Biochemist: A methionine sits on a strand of this target, a DUF2513 domain-containing protein from Agrobacterium, facing a 94-residue minibinder.

Target: MRRDMDLIRALLLRFEKLHQTIGTILFELDDKDLQFEDYDPLVVAAHIRLMAEGRLIDAKVTGQGATMLNGITWAGHDFLDSVRDDRIWAKTKEGLHEAGGFTLDLAKALAKGLLKKQLENLTGVSIDI

Starting binder: DDDIEEFLRVLEERVRGLPSSPFEKDLRKVVRFAEFAVYDDDDEALEFLVRYLEDLMRKNSGDLSDKEREVFRELLEFIKEAYERLKELKRRRQ

The predicted pose of the binder on its target:
């Protein structure tokens, strides 16, 4: 199964919205809060497992596909903030397609570069970082 | 471990025995997730459940009946014990 960039971003947005307080959330495989149009629940659970392995989220996924979520990690928030804007995300995906692949590091770097340019155009100030 | 799985069945029956409890579904979910974690040999997953239970107890401390409080405590103690037992088994395998 190939990683779906749109699903990863959508999951981070969903978890940010759902996880408003300190604590653990338990999601059964077919939990209504984890239903995404066009995605099989097992595909969603597999992406959550990959996101946990990639340290975007602090979570465990059981062999039965149930998820236990403690929250989004600092790195997960950093990535999400880089790609939160729909226009930045669309351009990031275009750049990744031209580059012939997807990695989280490449996606974040490209999105940050696009955001930097957007801010420089709006403010007329050179932004270093 | 057969002993852990049998105890989980006993705890599930204790949860079902709670009369008209608003926590019954949450506690059944905890038992089911604990069974998944034990089946996976995943002690880290048990830590998630400890946190969940402790948070649920704290949020609702004024609303728990004596029976509910005892079931919460029993389940929490079991999950903590299962966690320690799985950790020890993994250490001996190394």

How do they meet?

Structural biologist: That methionine, M68, and the target's L26 form a hydrophobic patch covered by binder F33, F48, L49 and Y52, from helices 2 and 3. Binder R32 pairs with target E28, and binder D42 and E44 with target K60. Every structure and outcome here is computed, not measured.

Biochemist: Should the binder mutations K29N/A45Q/D55H go into affinity maturation?

Structural biologist: No; they are predicted to undermine binding severely. K29 on helix 2 lies against target L26 and E28, while A45 and D55 on helix 3 only graze the target. No reliable complex emerges, so the cause is unclear.

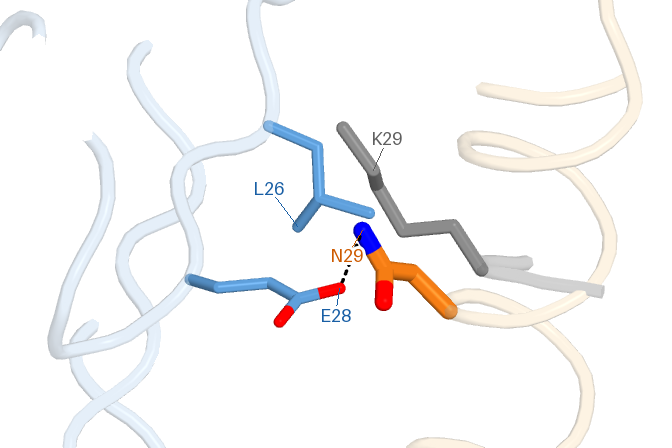
K29N near target L26 and E28, with the old side chain gray, the new one orange and target residues blue. Dashes in these pictures mark polar contacts in a single prediction; the text counts only contacts that most of the models share.

Biochemist: Does A45V/L49Y/Y52G make a better or a worse binder?

Structural biologist: A much worse one, by prediction, with no dependable docking. Binder L49 and Y52 both cover target L26. Tyrosine may crowd that patch while glycine uncovers it and weakens the helix.

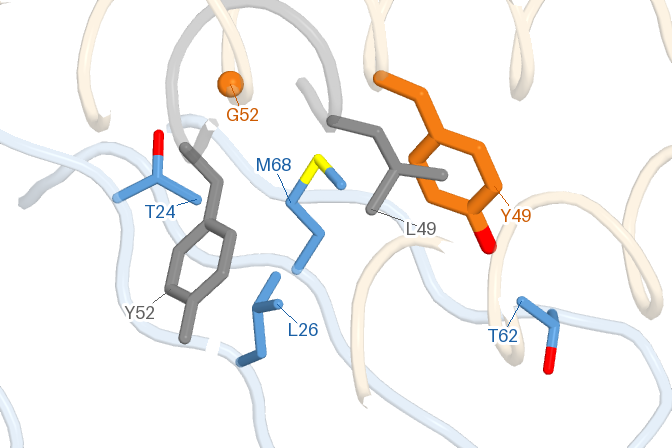
L49Y and Y52G with target T24, L26, T62 and M68.

Biochemist: Characterise the outcome of R32T/F33N/F36V.

Structural biologist: Impaired binding in the model. On helix 2, T32 loses the salt bridge to target E28. N33 hydrogen-bonds to E28 but gives up the ring's broad packing, and V36 keeps only target Q64. These small side chains probably leave too much surface bare.

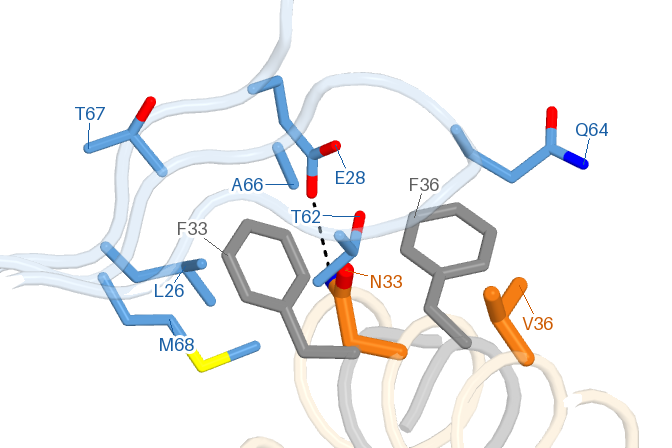
F33N and F36V with target L26, E28, Q64, A66 and M68.

Biochemist: Does F36Y/D43A/D55N belong in the maturation round?

Structural biologist: Yes; it is predicted to boost binding and becomes the current lead. Y36 retains the packing on target T62, Q64 and A66, and adds a hydrogen bond to E28, as its hydroxyl allows. N55 settles against target G23, while A43 makes no lasting contact. Binder K29 and F48 also gain hydrogen bonds, so the credit cannot be assigned.

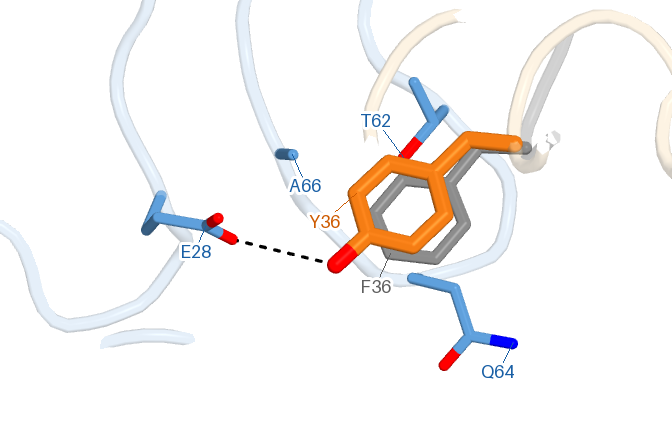
F36Y with target E28, T62, Q64 and A66.

Biochemist: Is the binder better or worse with V30E/Y36L/F48E/Y52W?

Structural biologist: Far worse than the current lead, the model suggests, and it cannot be placed reliably. Binder F48 spans target A59, K60, M68 and N70. Glutamate there would put a charge beside methionine and near target D58, while L36 cannot keep the hydrogen bond to target E28.

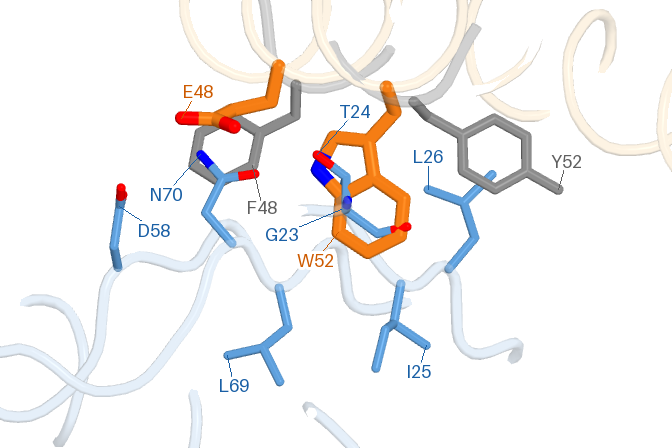
F48E and Y52W laid onto the earlier pose, near target T24, L26, D58 and N70.

Biochemist: What is the outcome of F33Y/D42N/E44P/Y52H?

Structural biologist: Greatly impaired predicted binding, without a trustworthy pose. N42 and P44 remove the charges that pair with target K60. Binder F33 nestles among target L26, F27, E28, A66 and M68, where an added hydroxyl may not fit.

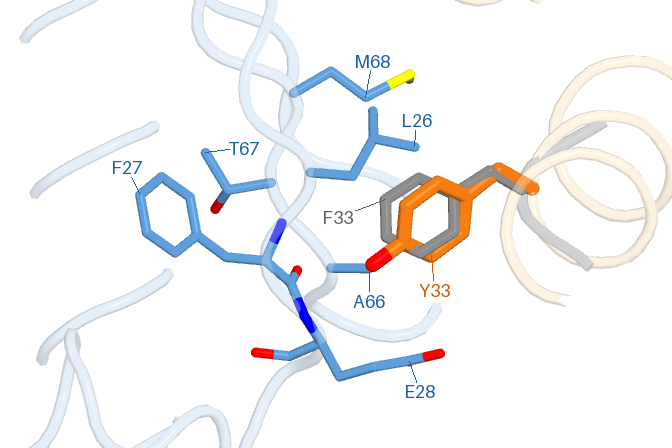
F33Y laid onto the earlier pose, among target L26, F27, A66 and M68.

Biochemist: Should R32L/A45L/L49Q/Y52F go forward?

Structural biologist: No; computed binding falls sharply, and the placement is uncertain. Binder L32 cannot pair with target E28, and Q49 brings a polar amide to target L26 and M68. Either could matter, as could the extra bulk at binder position 45.

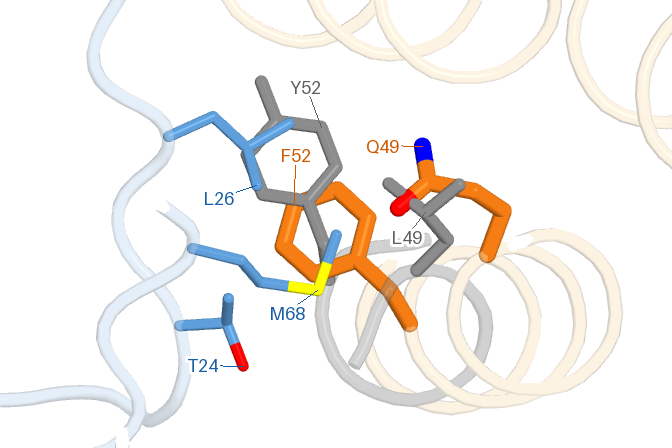
Y52F and L49Q with target T24, L26 and M68.

Biochemist: Better or worse with F33Y/D40Q/Y52H/N55Q?

Structural biologist: Much worse, as modelled, with no convincing complex. Q40 replaces the aspartate that hydrogen-bonds to the backbone of target G63, and H52 offers target L26 a smaller, more polar ring. F33Y and Y52H recur together, so neither can be singled out.

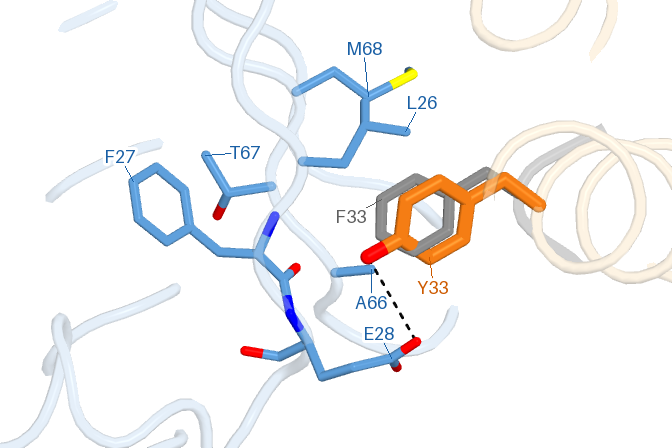
F33Y with target L26, F27, E28, A66 and M68.

Biochemist: Characterise A37L/A45S/Y52F/G62D.

Structural biologist: Improved predicted binding, making this the current lead. L37 on helix 2 reaches target M68, which alanine does not, a natural hydrophobic match. F52 still covers target T24 and L26, so the hydroxyl seems dispensable. Binder S45 only grazes the target and D62 has no stable contact. Binder R51 gains a hydrogen bond to the backbone of target I22, while binder E44 loses its salt bridge. No single mutation is isolated.

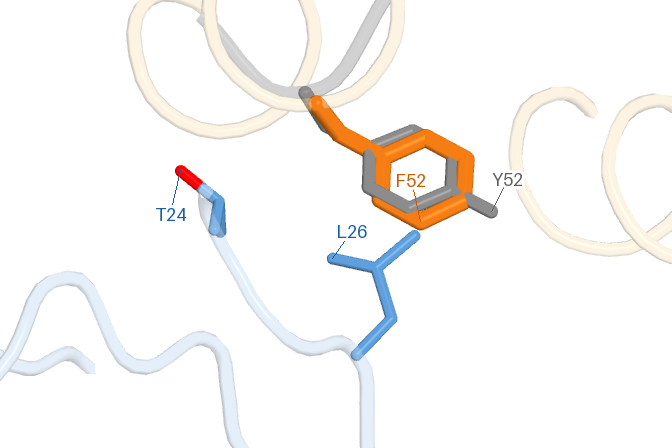
Y52F with target T24 and L26.

Biochemist: Would you take Y39E/R51N/K59R into maturation?

Structural biologist: No; it is expected to weaken binding greatly. N51 on helix 3 loses the arginine's contacts with target I22 and N70, and neither E39 nor R59 engages. The salt bridge from binder D42 to target K60 also disappears.

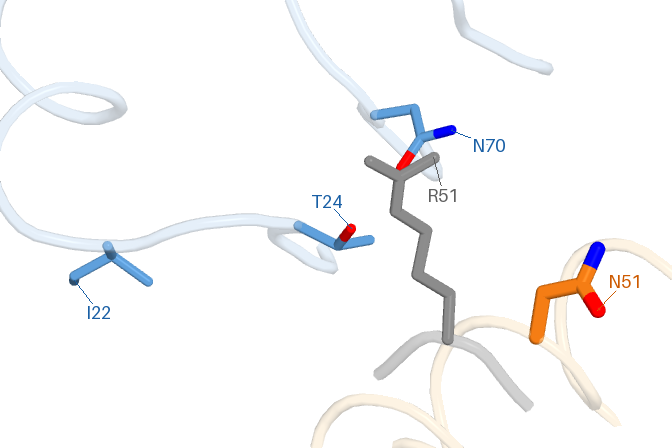
R51N with target I22, T24 and N70.

Biochemist: Does K25A/Y39E/R51N give a better or a worse binder?

Structural biologist: Neither; predicted binding stays comparable, and the current lead stands. N51 again loses the bond to target I22, but E39 now hydrogen-bonds to target Q64, perhaps compensating. A25 makes no lasting contact. Y39E/R51N can therefore be tolerated, casting suspicion on K59R in the previous trial, though its slight contacts don't explain that drop.

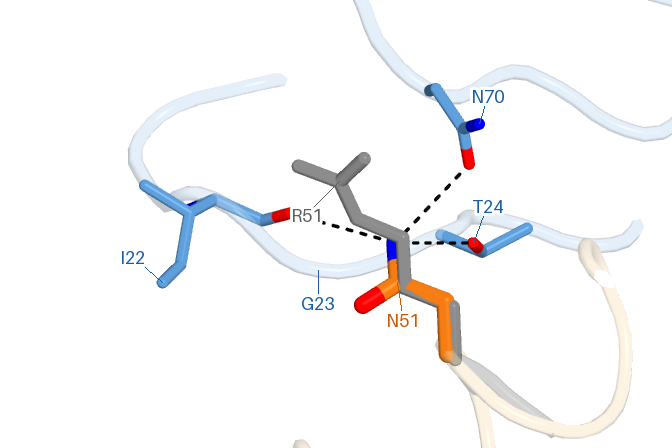
R51N with target I22, G23, T24 and N70.

Biochemist: What does K29Q/F48L/K59R do?

Structural biologist: It impairs modelled binding. Q29 preserves the hydrogen bond to the backbone of target L26, but L48 merely brushes target M68 and N70. Leucine is probably too small to replace the ring, although K59R is present again.

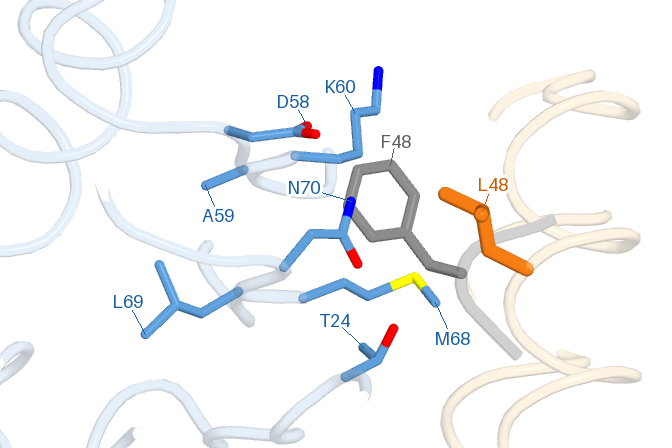
F48L with target T24, A59, K60, M68 and N70.

Biochemist: Is F48W/L49E/F52Y one for the maturation round?

Structural biologist: No; it is predicted to undermine binding badly. W48 and Y52 keep the aromatic packing, but E49 hardly meets target L26, and binder R51 and N55 lose their contacts. A charge beside the hydrophobic patch is a plausible cause, though tryptophan's bulk may contribute.

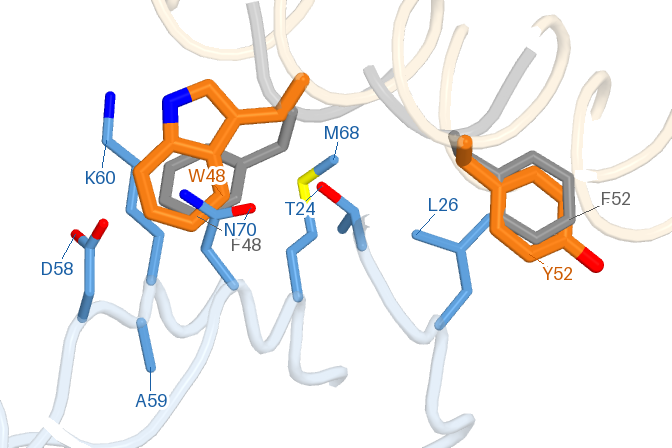
F48W and F52Y with target T24, L26, K60, M68 and N70.

Biochemist: Is R32M/F33T/Y39E for better or worse?

Structural biologist: Worse, by prediction. M32 touches target E28 without a salt bridge, T33 reaches only target M68, and binder Y36 loses its hold on E28. The hydrogen bond from E39 to target Q64 apparently cannot make up for this.

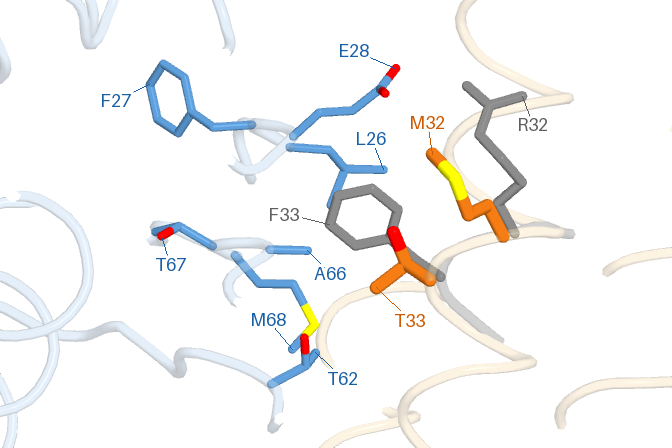
F33T and R32M with target L26, F27, E28, A66 and M68.

Biochemist: Characterise F33Y/D40P/R51N/F52Y.

Structural biologist: Severely impaired computed binding, with no credible docking. Proline removes the side chain that bonds to target G63 and may distort the end of helix 2. F33Y again accompanies a large drop, this time without Y52H, which hints at a tight fit around that ring.

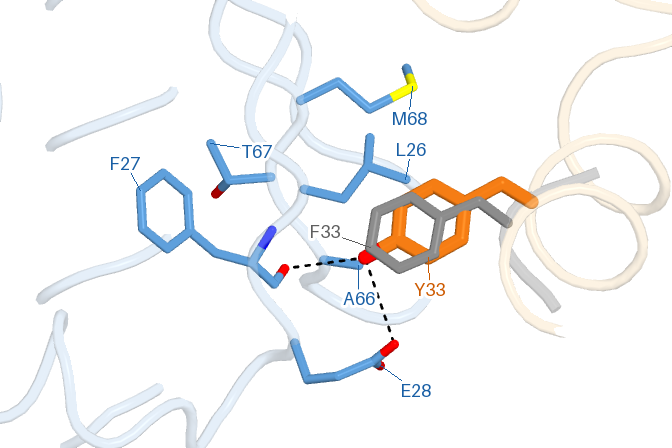
F33Y with target L26, F27, E28, A66 and M68.

Biochemist: Should L37V/Y39F/D42T/L49R be carried forward?

Structural biologist: No; predicted binding drops steeply, and the pose is unreliable. R49 would bring a long, charged side chain against target L26. T42, in the binder's loop, cannot form the salt bridge to target K60, and V37 may fall short of target M68.

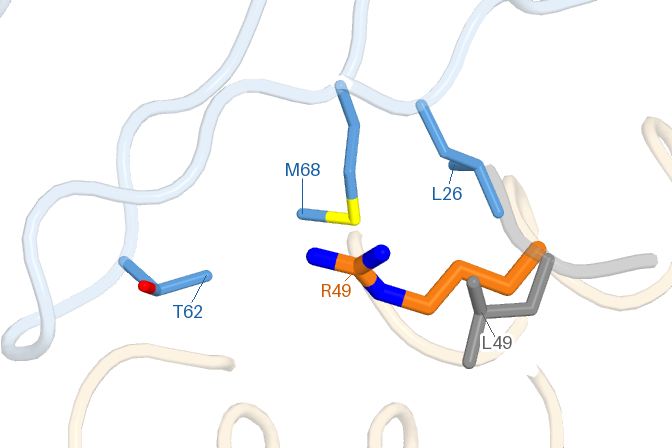
L49R laid onto the earlier pose, near target L26, T62 and M68.

Biochemist: Does K29H/L49I/R51Q make it better or worse?

Structural biologist: Worse in the model. I49 packs against target L26 and M68, so hydrophobic cover survives. However, H29 and Q51 lose the hydrogen bonds to the backbone of target L26 and I22, respectively, perhaps for lack of reach.

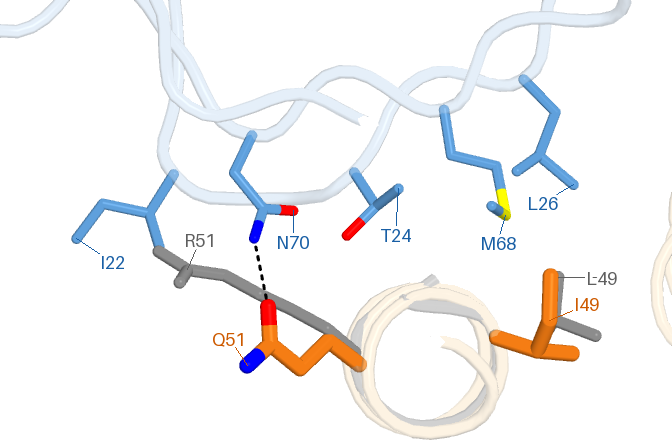
R51Q and L49I with target I22, T24, L26, M68 and N70.

Biochemist: What is the outcome of K29Y/R32L/R51L/F52D?

Structural biologist: Strongly impaired predicted binding, and no dependable complex. The binder gives up basic side chains that bond to target L26, E28 and I22, while D52 replaces a ring over L26 with a charge. Polar anchoring and hydrophobic cover probably both suffer.

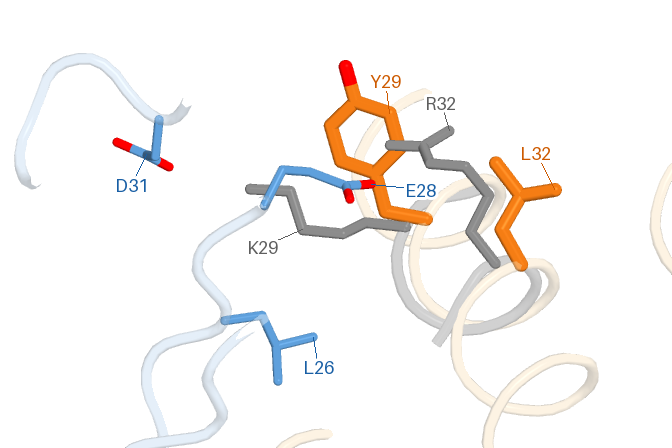
K29Y and R32L laid onto the earlier pose, near target L26, E28 and D31.

Biochemist: Should K29N/L49T/R51V go into maturation?

Structural biologist: No; it is expected to weaken binding. N29 touches target L26 without the hydrogen bond, T49 leaves L26, and V51 disengages. The binder shifts, bringing its D26 to target G23 and T24 but pulling its F33 off target F27, E28 and A66. The shorter side chains may no longer hold it in register.

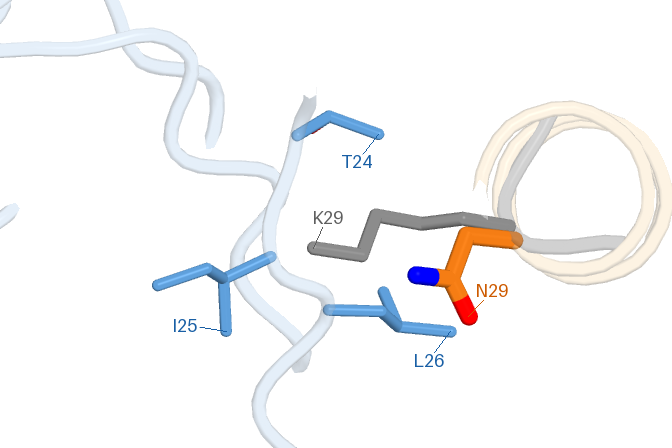
K29N near target T24, I25 and L26, with the old binder laid onto the new pose.

Biochemist: Which design is best overall?

Structural biologist: The one combining F36Y/D43A/D55N with A37L/A45S/Y52F/G62D. It is predicted to bind better than the start, with a confidently modelled interface.

Final binder: DDDIEEFLRVLEERVRGLPSSPFEKDLRKVVRFAEYLVYDDDAESLEFLVRFLENLMRKNSDDLSDKEREVFRELLEFIKEAYERLKELKRRRQ

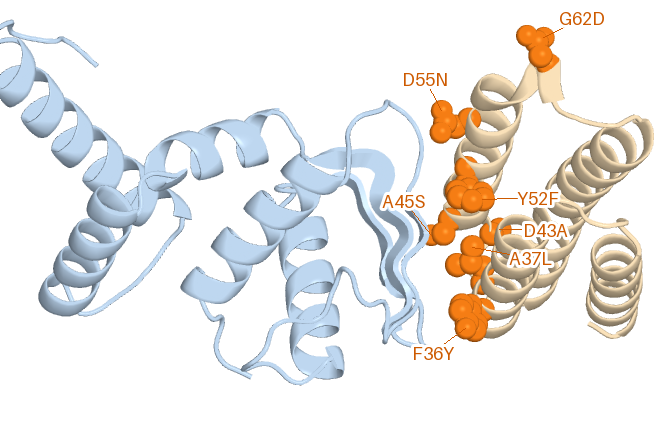
The whole final complex, target pale blue and binder pale orange, with side chains that differ from the start as orange spheres.

Biochemist: So what does this target want?

Structural biologist: The predictions favor hydrophobic cover over target L26, M68 and their neighbours: phenylalanine at binder positions 33 and 48, phenylalanine or tyrosine at 52, and leucine at 37 and 49. Around that core, they favor binder R32 and Y36 bonding to target E28, D42 pairing with target K60, and K29 and D40 bonding to the target's backbone. Binder R51 and N55 meet the target loop around I22 and G23, though R51 can be replaced in some settings.

They disfavor shrinking the rings at binder positions 33 and 48, tyrosine at 33, polar or charged side chains at 49, and charge at 48 or 52. Because the mutations come in groups, each of these preferences remains an inference.